Interviewer: What chemical problem does this site pose?

Designer: The target, a CdiI immunity protein domain-containing protein from Burkholderiales, presents helices and loops where acidic and basic side chains lie among aromatic rings and exposed backbone. A binder has to cover the nonpolar patches while compensating the polar groups for the water they lose. Every structure and outcome discussed here is a computational prediction, and none is a measurement.

Interviewer: The target sequence is: MQVFPDYISKLNYYLHVMSDDGLDDFYINDLGCRAKLFDAMKADFDRFGAESQQRTLDAIEFILSSGDIEKYWRAVVPHEVPLDEVEDKPDYLRSLYEKLAGRAPSPRNFGSDVEIVYGRHSIDARR

The starting minibinder, 67 residues long, is: RKRRRTESEHHRQAIDHLRDTVPFYDTPASLRDLYARALAIYEEVSGELREAVEEVMEDIEERIRRL

This is the structural model for those sequences.
């Protein structure tokens, strides 16, 4: 099974477009600011095709079940946007999943045959 | 916090993000929303950055025409 962490990163337009003056008032660990971010991410997620939506949700569940969130964190929150570090990364991902899917994430056995795929050409599934 | 971005770095990051997301949008309505984002940046930039965002806008228009 292939897992594509970079599908999550495609939801971050809200962060990329925000000017640094706007970022001075944006605190990723503040529930109000996070709710606005998650609303924007949900809006973009709803514009994806069904396969891209499923790949996004699978990636979040995989990262949560991997036991190594730090390894994949660059796909979740962009390092090039000047943000405070997320204090509770598992909670961030669980809350994001609930926002996108309308249900809590569940532990999944991805098996031993998981391939992690990065890169723009591997994401060009156009779905 | 990490170092503050220049206005050019900020616009480049937004343009690159838009370019990378075009393949994920597959309806005319969603692509028109994406075009509106690109147009807003186009109106704020010039030179190389304007050329870069023009390419994104052309990609979006081409994709709309093929749907």
């Amino acid at each position: 099974m292939q897992v594509f962490p970079d599908y999550i990163s495609k939801l971050n337009y809200y962060l990329h477009v925000m000017s640094d003056d706007g970022l001075d008032d944006f605190y990723i660990n503040d529930l109000g600011c996070r709710a606005k971010l998650f609303d924007a991410m949900k809006a973009d997620f709803d514009r994806f095709g069904a396969e891209s939506q499923q790949r996004t949700l699978d990636a979040i569940e995989f990262i949560l079940s991997s036991g190594d969130i730090e390894k994949y964190w660059r796909a979740v929150v962009p390092h090039e946007v000047p943000l405070d570090e997320v204090e509770d990364k598992p909670d961030y991902l669980r809350s994001l999943y609930e926002k996108l899917a309308g249900r809590a994430p569940s532990p999944r056995n991805f098996g031993s045959d998981v391939e992690i795929v990065y890169g723009r050409h591997s994401i060009d599934a156009r779905r | 916090r990490k170092r503050r971005r220049t206005e050019s770095e900020h616009h480049r990051q937004a343009i690159d993000h838009l370019r990378d997301t075009v393949p994920f949008y597959d309806t005319p309505a969603s692509l028109r929303d994406l075009y509106a984002r690109a147009l807003a940046i186009y109106e704020e930039v010039s030179g190389e950055l304007r050329e870069a965002v023009e390419e994104v806008m052309e990609d979006i228009e081409e994709r709309i025409r093929r749907l």

What happens with H17Q, in the binder's first helix?

Designer: Predicted affinity is essentially unchanged. Binder His17 lies against target Lys10, Asn12, Tyr13 and His16, and hydrogen-bonds to the Tyr13 backbone. Glutamine keeps contact with Tyr13 and His16 and bonds to the backbone of target Ser9 instead. Its similar reach and polarity may make it an adequate stand-in, but the starting design stays.

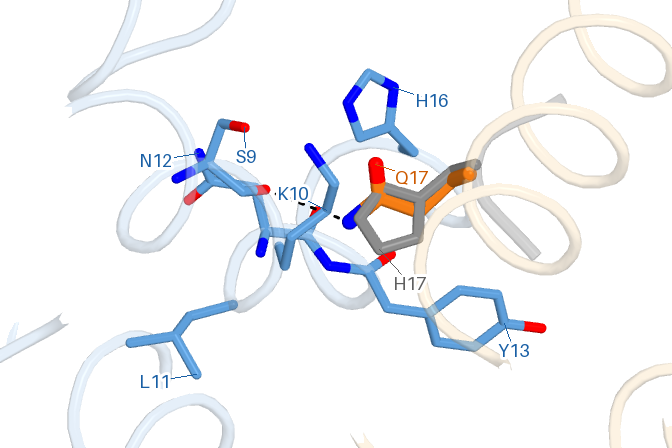
H17Q, with the old side chain in gray, the new one in orange, and target residues including Ser9, Tyr13 and His16 in blue. Dashes in these pictures mark polar contacts in a single prediction; a bond that most other predictions lack is treated as absent in the text.

Interviewer: And R3Y, in the binder's N-terminal loop?

Designer: The modelled interface improves. Arginine only grazes target Pro82, whereas tyrosine rests against it and hydrogen-bonds to the backbone of target Glu80. Aromatic rings pair well with proline, which probably helps here. Binder Arg1 also gains contact with target Leu23 and a salt bridge to target Asp20. This mutant becomes the best design so far.

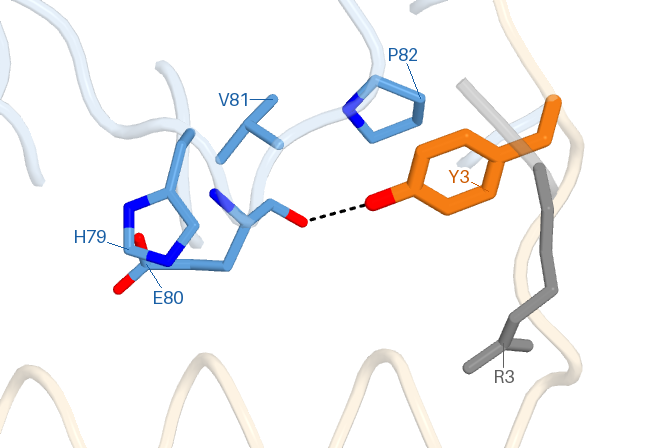
R3Y beside target His79, Glu80, Val81 and Pro82.

Interviewer: How does H17T fare on that background?

Designer: Predicted affinity decreases sharply, so His17 stays. Threonine still meets target Tyr13 and His16, but loses the contact with target Lys10 and the hydrogen bond that histidine makes to His16 in this design. Binder Thr21 also leaves Lys10. A short, beta-branched side chain probably fills the space poorly, and it is less comfortable in a helix.

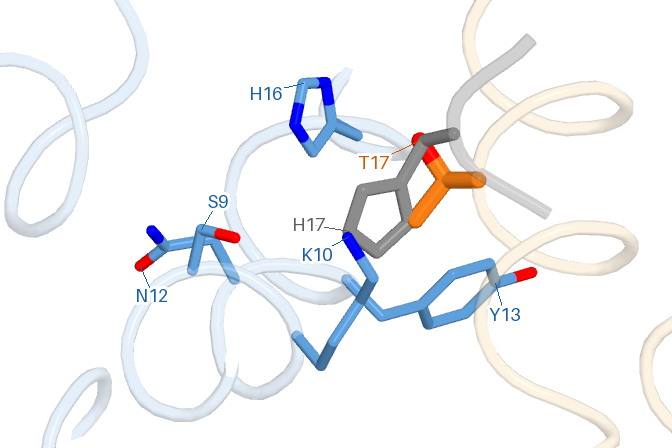
H17T with target Lys10, Tyr13 and His16.

Interviewer: What about Y3S in the loop?

Designer: The calculation disfavors it, and Tyr3 is retained. Serine hardly reaches target Pro82 and makes no bond to the Glu80 backbone, while binder Arg1 loses target Asp20 and Leu23. A hydroxyl alone seems insufficient without the ring that carries it outward and covers the proline.

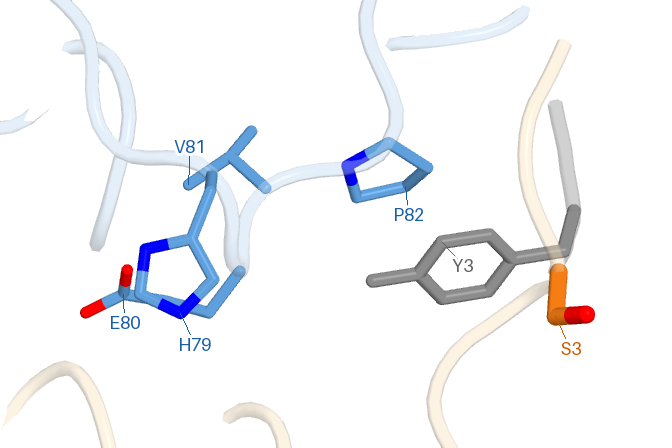
Y3S near target Glu80 and Pro82.

Interviewer: What does H17N do?

Designer: The modelled interface deteriorates, so histidine remains. Asparagine keeps contact with target Tyr13 and His16, including the His16 hydrogen bond, but neither it nor binder Thr21 touches target Lys10. Glutamine also gives up Lys10 without penalty, so that loss at position 17 cannot be the whole explanation. Asparagine's shorter reach is a plausible factor.

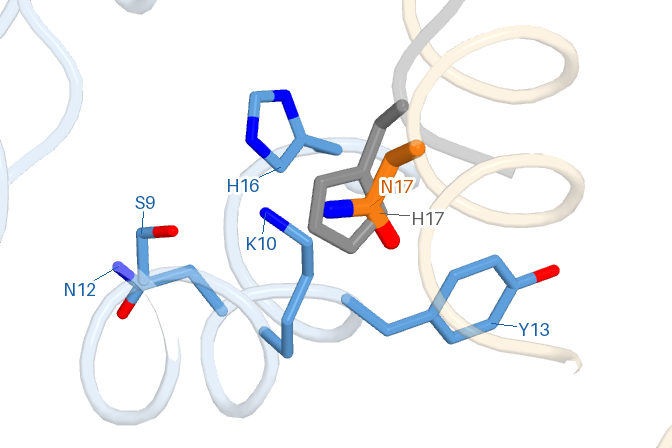
H17N among target Lys10, Asn12, Tyr13 and His16.

Interviewer: In the binder's second helix, what comes of D33V?

Designer: Predicted affinity increases greatly, and Val33 joins Tyr3 in the best design so far. Aspartate lies against target Arg47 and forms a salt bridge with it, while valine keeps only the packing. The contacts alone don't explain the gain. Possibly the carboxylate costs more to strip of water than the bridge repays, or sits unfavorably near target Asp44.

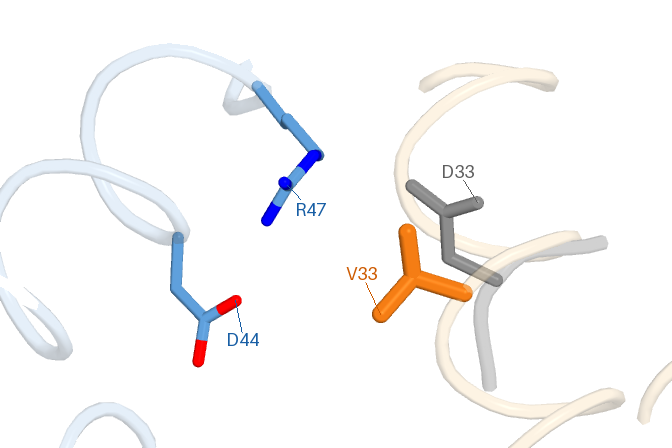
D33V beside target Asp44 and Arg47.

Interviewer: How about F24L, at the end of the first helix?

Designer: The calculation has no clear preference, so Phe24 stays. Phenylalanine contacts target Asp6, Tyr7 and Lys10. Leucine gives up Asp6, picks up target Phe48 and Ser52, and makes a main-chain hydrogen bond with target Gly49. This patch appears to accept either hydrophobic shape.

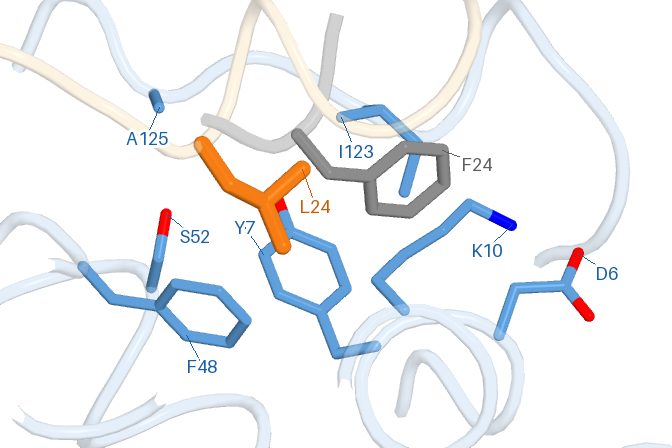
F24L with target Asp6, Tyr7, Lys10, Phe48 and Ser52.

Interviewer: And D26N, in the loop after that helix?

Designer: Predicted affinity holds about level, and the substitution is not carried forward. Binder Asp26 hydrogen-bonds to target Ser52 and the Gly49 backbone, whereas asparagine merely brushes target Arg126. Those bonds may bring little net benefit, as often happens where water can replace them.

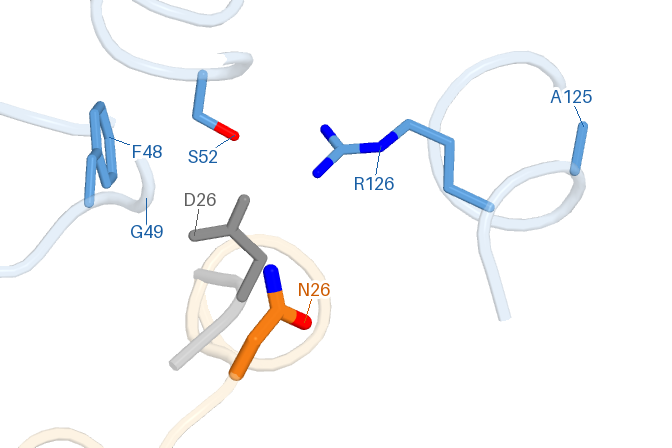
D26N near target Gly49, Ser52 and Arg126.

Interviewer: What is the result of R5M in the N-terminal loop?

Designer: This mutant is neither favored nor disfavored by the calculation, so Arg5 stays. Methionine loses the salt bridge to target Asp20 and the bond to the target Met18 backbone. It keeps the main-chain bond to Asp20 and the contact with target Pro82, and binder Gln13 now engages target His16. What is kept and gained may offset the loss.

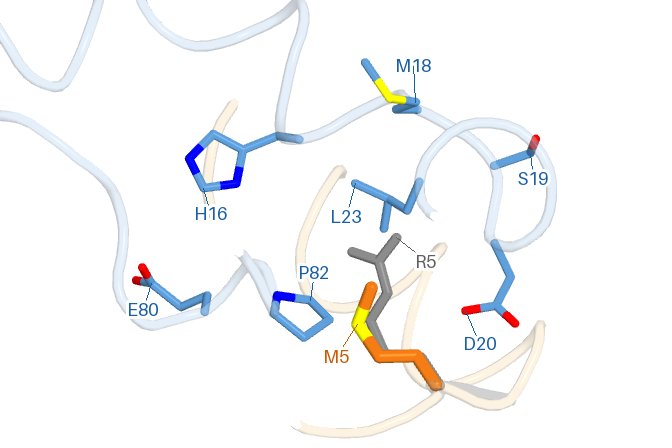
R5M with target Met18, Asp20 and Pro82.

Interviewer: What about Q13E in the first helix?

Designer: The modelled interface is about as good as before, and Gln13 remains. Both side chains touch target Glu80. Glutamate adds packing and a hydrogen bond with target His16, but places its negative charge close to that of Glu80. The effects plausibly cancel.

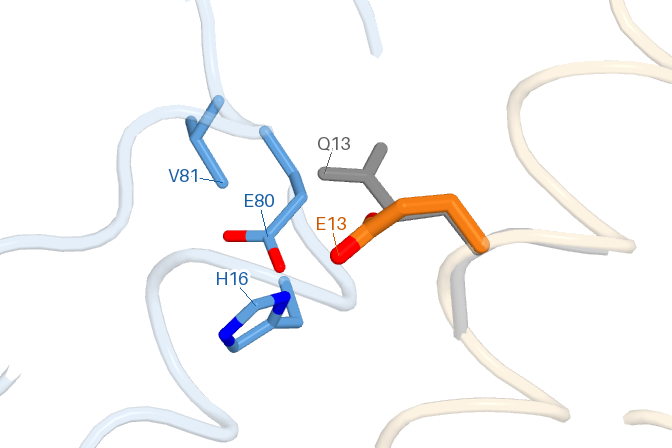
Q13E beside target His16, Glu80 and Val81.

Interviewer: How does V33R compare with the best design so far?

Designer: Predicted affinity scarcely moves, so Val33 is kept. Arginine still lies along target Arg47, despite their like charges, and adds a salt bridge to target Asp44. Since such different residues do equally well, the benefit of D33V probably comes more from removing aspartate than from valine's particular shape.

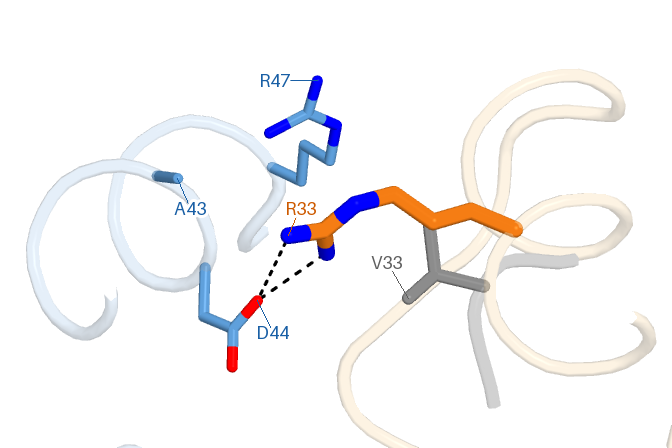
V33R with target Ala43, Asp44 and Arg47.

Interviewer: And the loop substitution Y3P?

Designer: Predicted affinity decreases, and Tyr3 stays. Proline makes only glancing contact with target Pro82 and loses the bond to the Glu80 backbone. Arginine and serine fall short in the same way, which suggests that tyrosine's combination of ring and hydrogen bond matters, though these mutants don't separate the two.

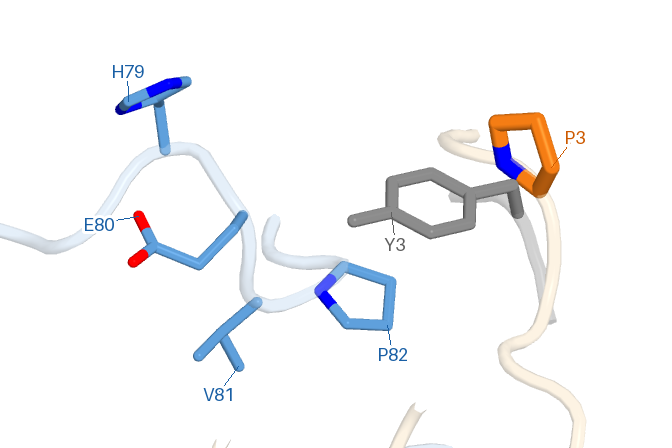
Y3P beside the target stretch from His79 to Pro82.

Interviewer: What happens with T21E in the first helix?

Designer: It is strongly disfavored by the calculation, so Thr21 stays. Both residues contact target Lys10, and glutamate forms no salt bridge with it. The only other change is a new contact between binder Pro23 and target Ile123, so the contacts don't account for the drop. Perhaps a larger, charged group fits this spot poorly.

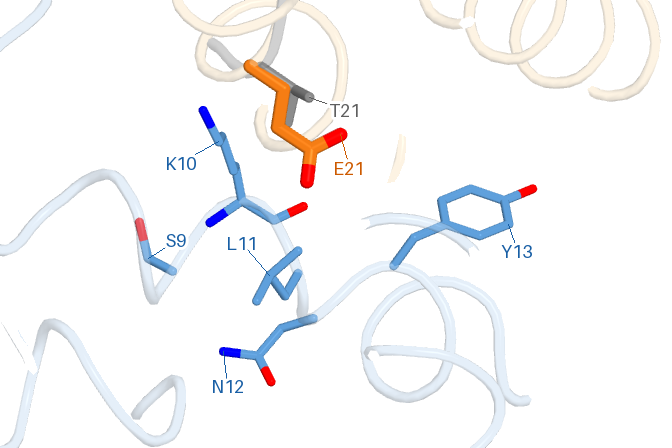
T21E with target Lys10 and its neighbors from Ser9 to Tyr13.

Interviewer: And R37F in the second helix?

Designer: The modelled interface deteriorates, and Arg37 is retained. Arginine rests on target Tyr13 and forms a salt bridge with target Asp44, although it is close to the positive target Arg47. Phenylalanine keeps only Tyr13. The lost bridge is a tempting explanation, but this substitution also replaces a flexible polar chain with a rigid, nonpolar ring, and that could be the cost.

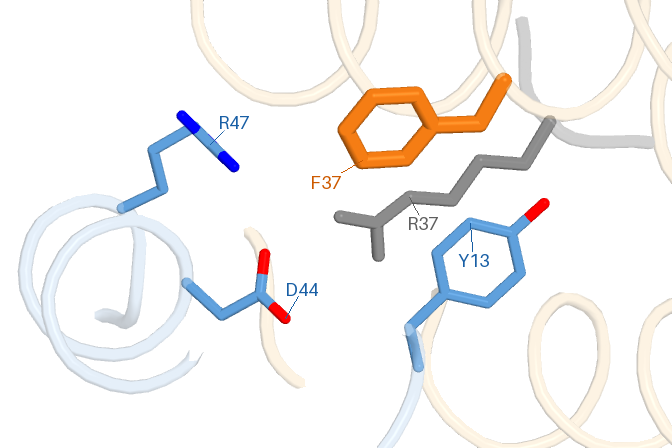
R37F among target Tyr13, Asp44 and Arg47.

Interviewer: What does H10Y do, early in the first helix?

Designer: Predicted affinity decreases steeply, so His10 stays. Binder His10 hydrogen-bonds to the backbone of target His16, Val17 and Met18 and touches Ser19. Tyrosine keeps only the Ser19 contact. The compact imidazole seems to place its nitrogens against backbone groups where a target helix ends, a geometry that the longer phenol is unlikely to reproduce.

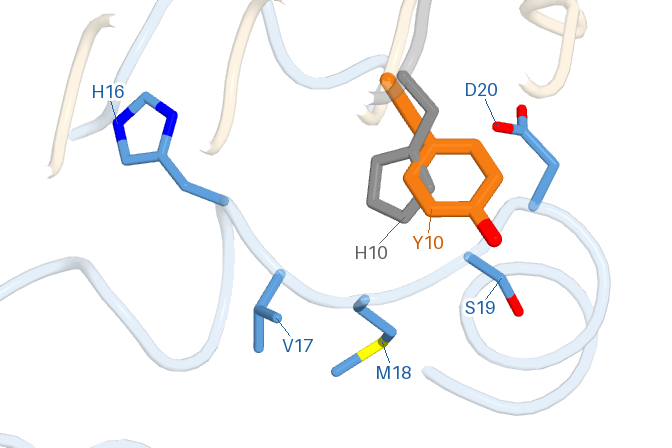
H10Y beside target His16, Val17, Met18 and Ser19.

Interviewer: How does R37E fare?

Designer: The calculation rates it about the same, and Arg37 remains. Glutamate keeps contact with target Tyr13 but trades the salt bridge to target Asp44 for a like-charge approach, so the bridge appears dispensable. Binder His10 and His17 lose bonds to target His16 here just as with R37F, so those losses don't distinguish the mutants either. Position 37 may simply prefer a flexible polar residue of either charge.

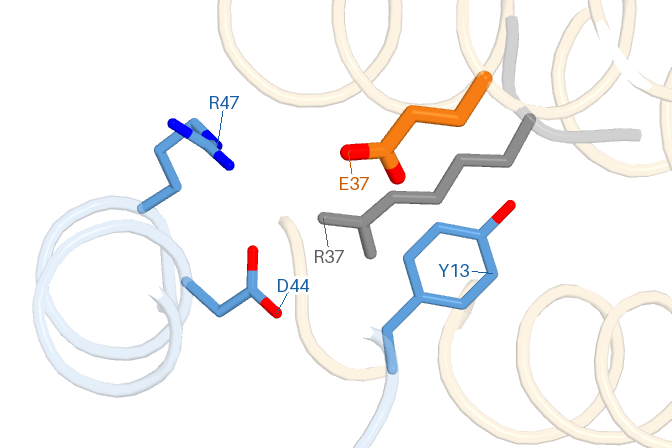
R37E with target Tyr13, Asp44 and Arg47.

Interviewer: What about A14I in the first helix?

Designer: This substitution is favored by the calculation, and Ile14 enters the best design so far. Alanine only skims target His16, while isoleucine reaches target Val17. Binder Gln13 gains a hydrogen bond to His16, though binder His10 loses its bond to the Val17 backbone. Covering valine with a larger aliphatic side chain is the likely benefit.

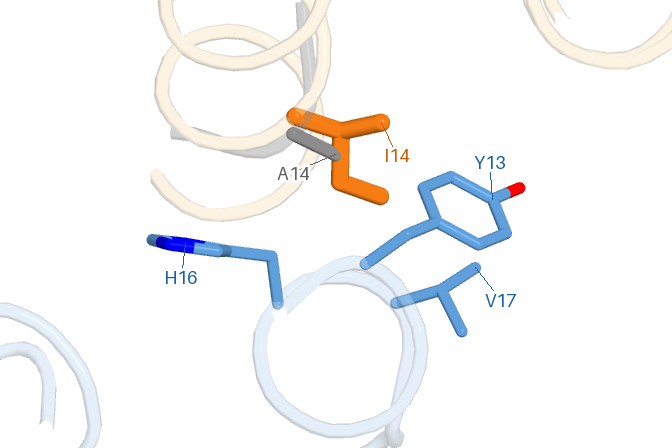
A14I near target Tyr13, His16 and Val17.

Interviewer: And F24W?

Designer: Predicted affinity is little changed, so Phe24 stays. Tryptophan keeps target Asp6, Tyr7 and Lys10 and extends to target Phe4, Gly119, Arg120 and Ile123. The wider footprint brings no evident advantage. Taken with leucine, it suggests that this position tolerates hydrophobic residues of quite different sizes.

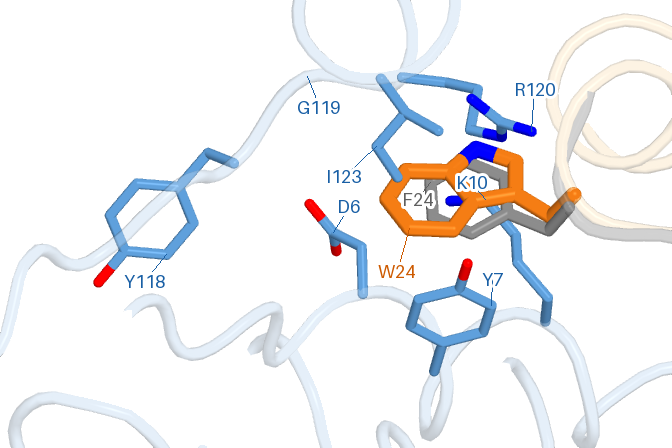
F24W with target Asp6, Tyr7, Lys10, Gly119, Arg120 and Ile123.

Interviewer: What comes of D20K in the binder's first helix?

Designer: The modelled interface neither improves nor deteriorates appreciably, and aspartate stays. Binder Asp20 hardly meets target Lys10, while lysine lies against it. Binder Gln13 and His17 lose their hydrogen bonds to target His16, and His17 bonds to the target Tyr13 backbone instead. Charge at this binder position seems to matter little.

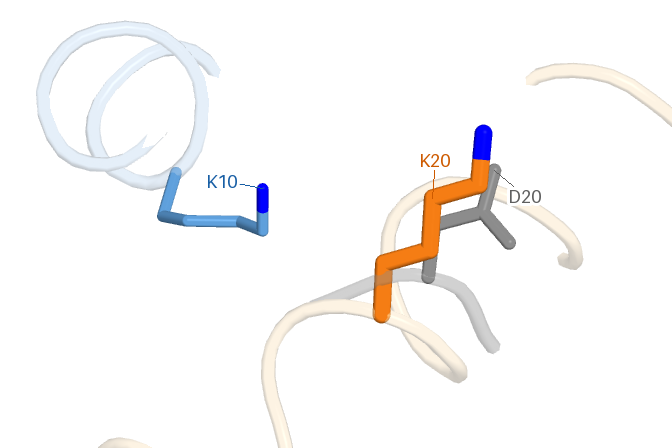
D20K beside target Lys10.

Interviewer: Which design ranks highest overall?

Designer: The one carrying R3Y, A14I and D33V. Its predicted affinity is far higher than that of the start, and its interface is modelled with confidence. Its sequence is: RKYRRTESEHHRQIIDHLRDTVPFYDTPASLRVLYARALAIYEEVSGELREAVEEVMEDIEERIRRL

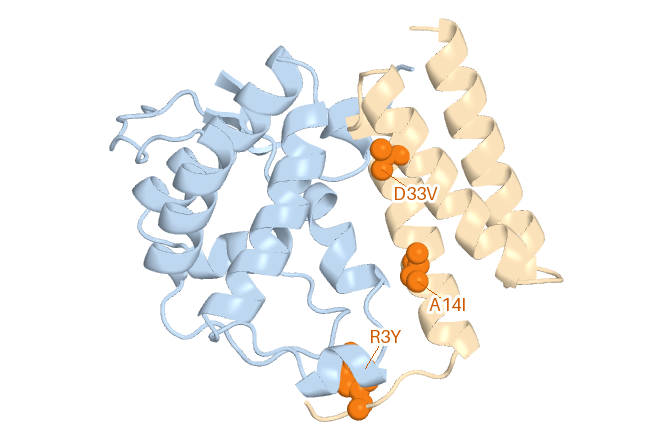
The whole final complex, with the target in pale blue, the binder in pale orange, and the side chains changed by R3Y, A14I and D33V as orange spheres.

Interviewer: So what does this target want from a binder?

Designer: The predictions favor tyrosine at binder position 3, covering target Pro82 and bonding to the Glu80 backbone. Along the binder's first helix, they favor His10 against the backbone around target Met18, a larger aliphatic residue such as Ile14 on target Val17, histidine or glutamine at 17 against target Tyr13 and His16, and the small, neutral Thr21 beside target Lys10. In the second helix, valine or arginine suits position 33 next to target Arg47, and a flexible polar residue suits 37 next to target Tyr13.

Binder position 24 accepts several hydrophobic shapes, and positions 5, 13, 20 and 26 tolerate the substitutions tried. The calculation disfavors arginine, serine or proline at 3, tyrosine at 10, shorter side chains at 17, glutamate at 21, aspartate at 33 and phenylalanine at 37. On this surface, the predictions reward a well-fitting side chain more consistently than an opposite charge or a wider footprint.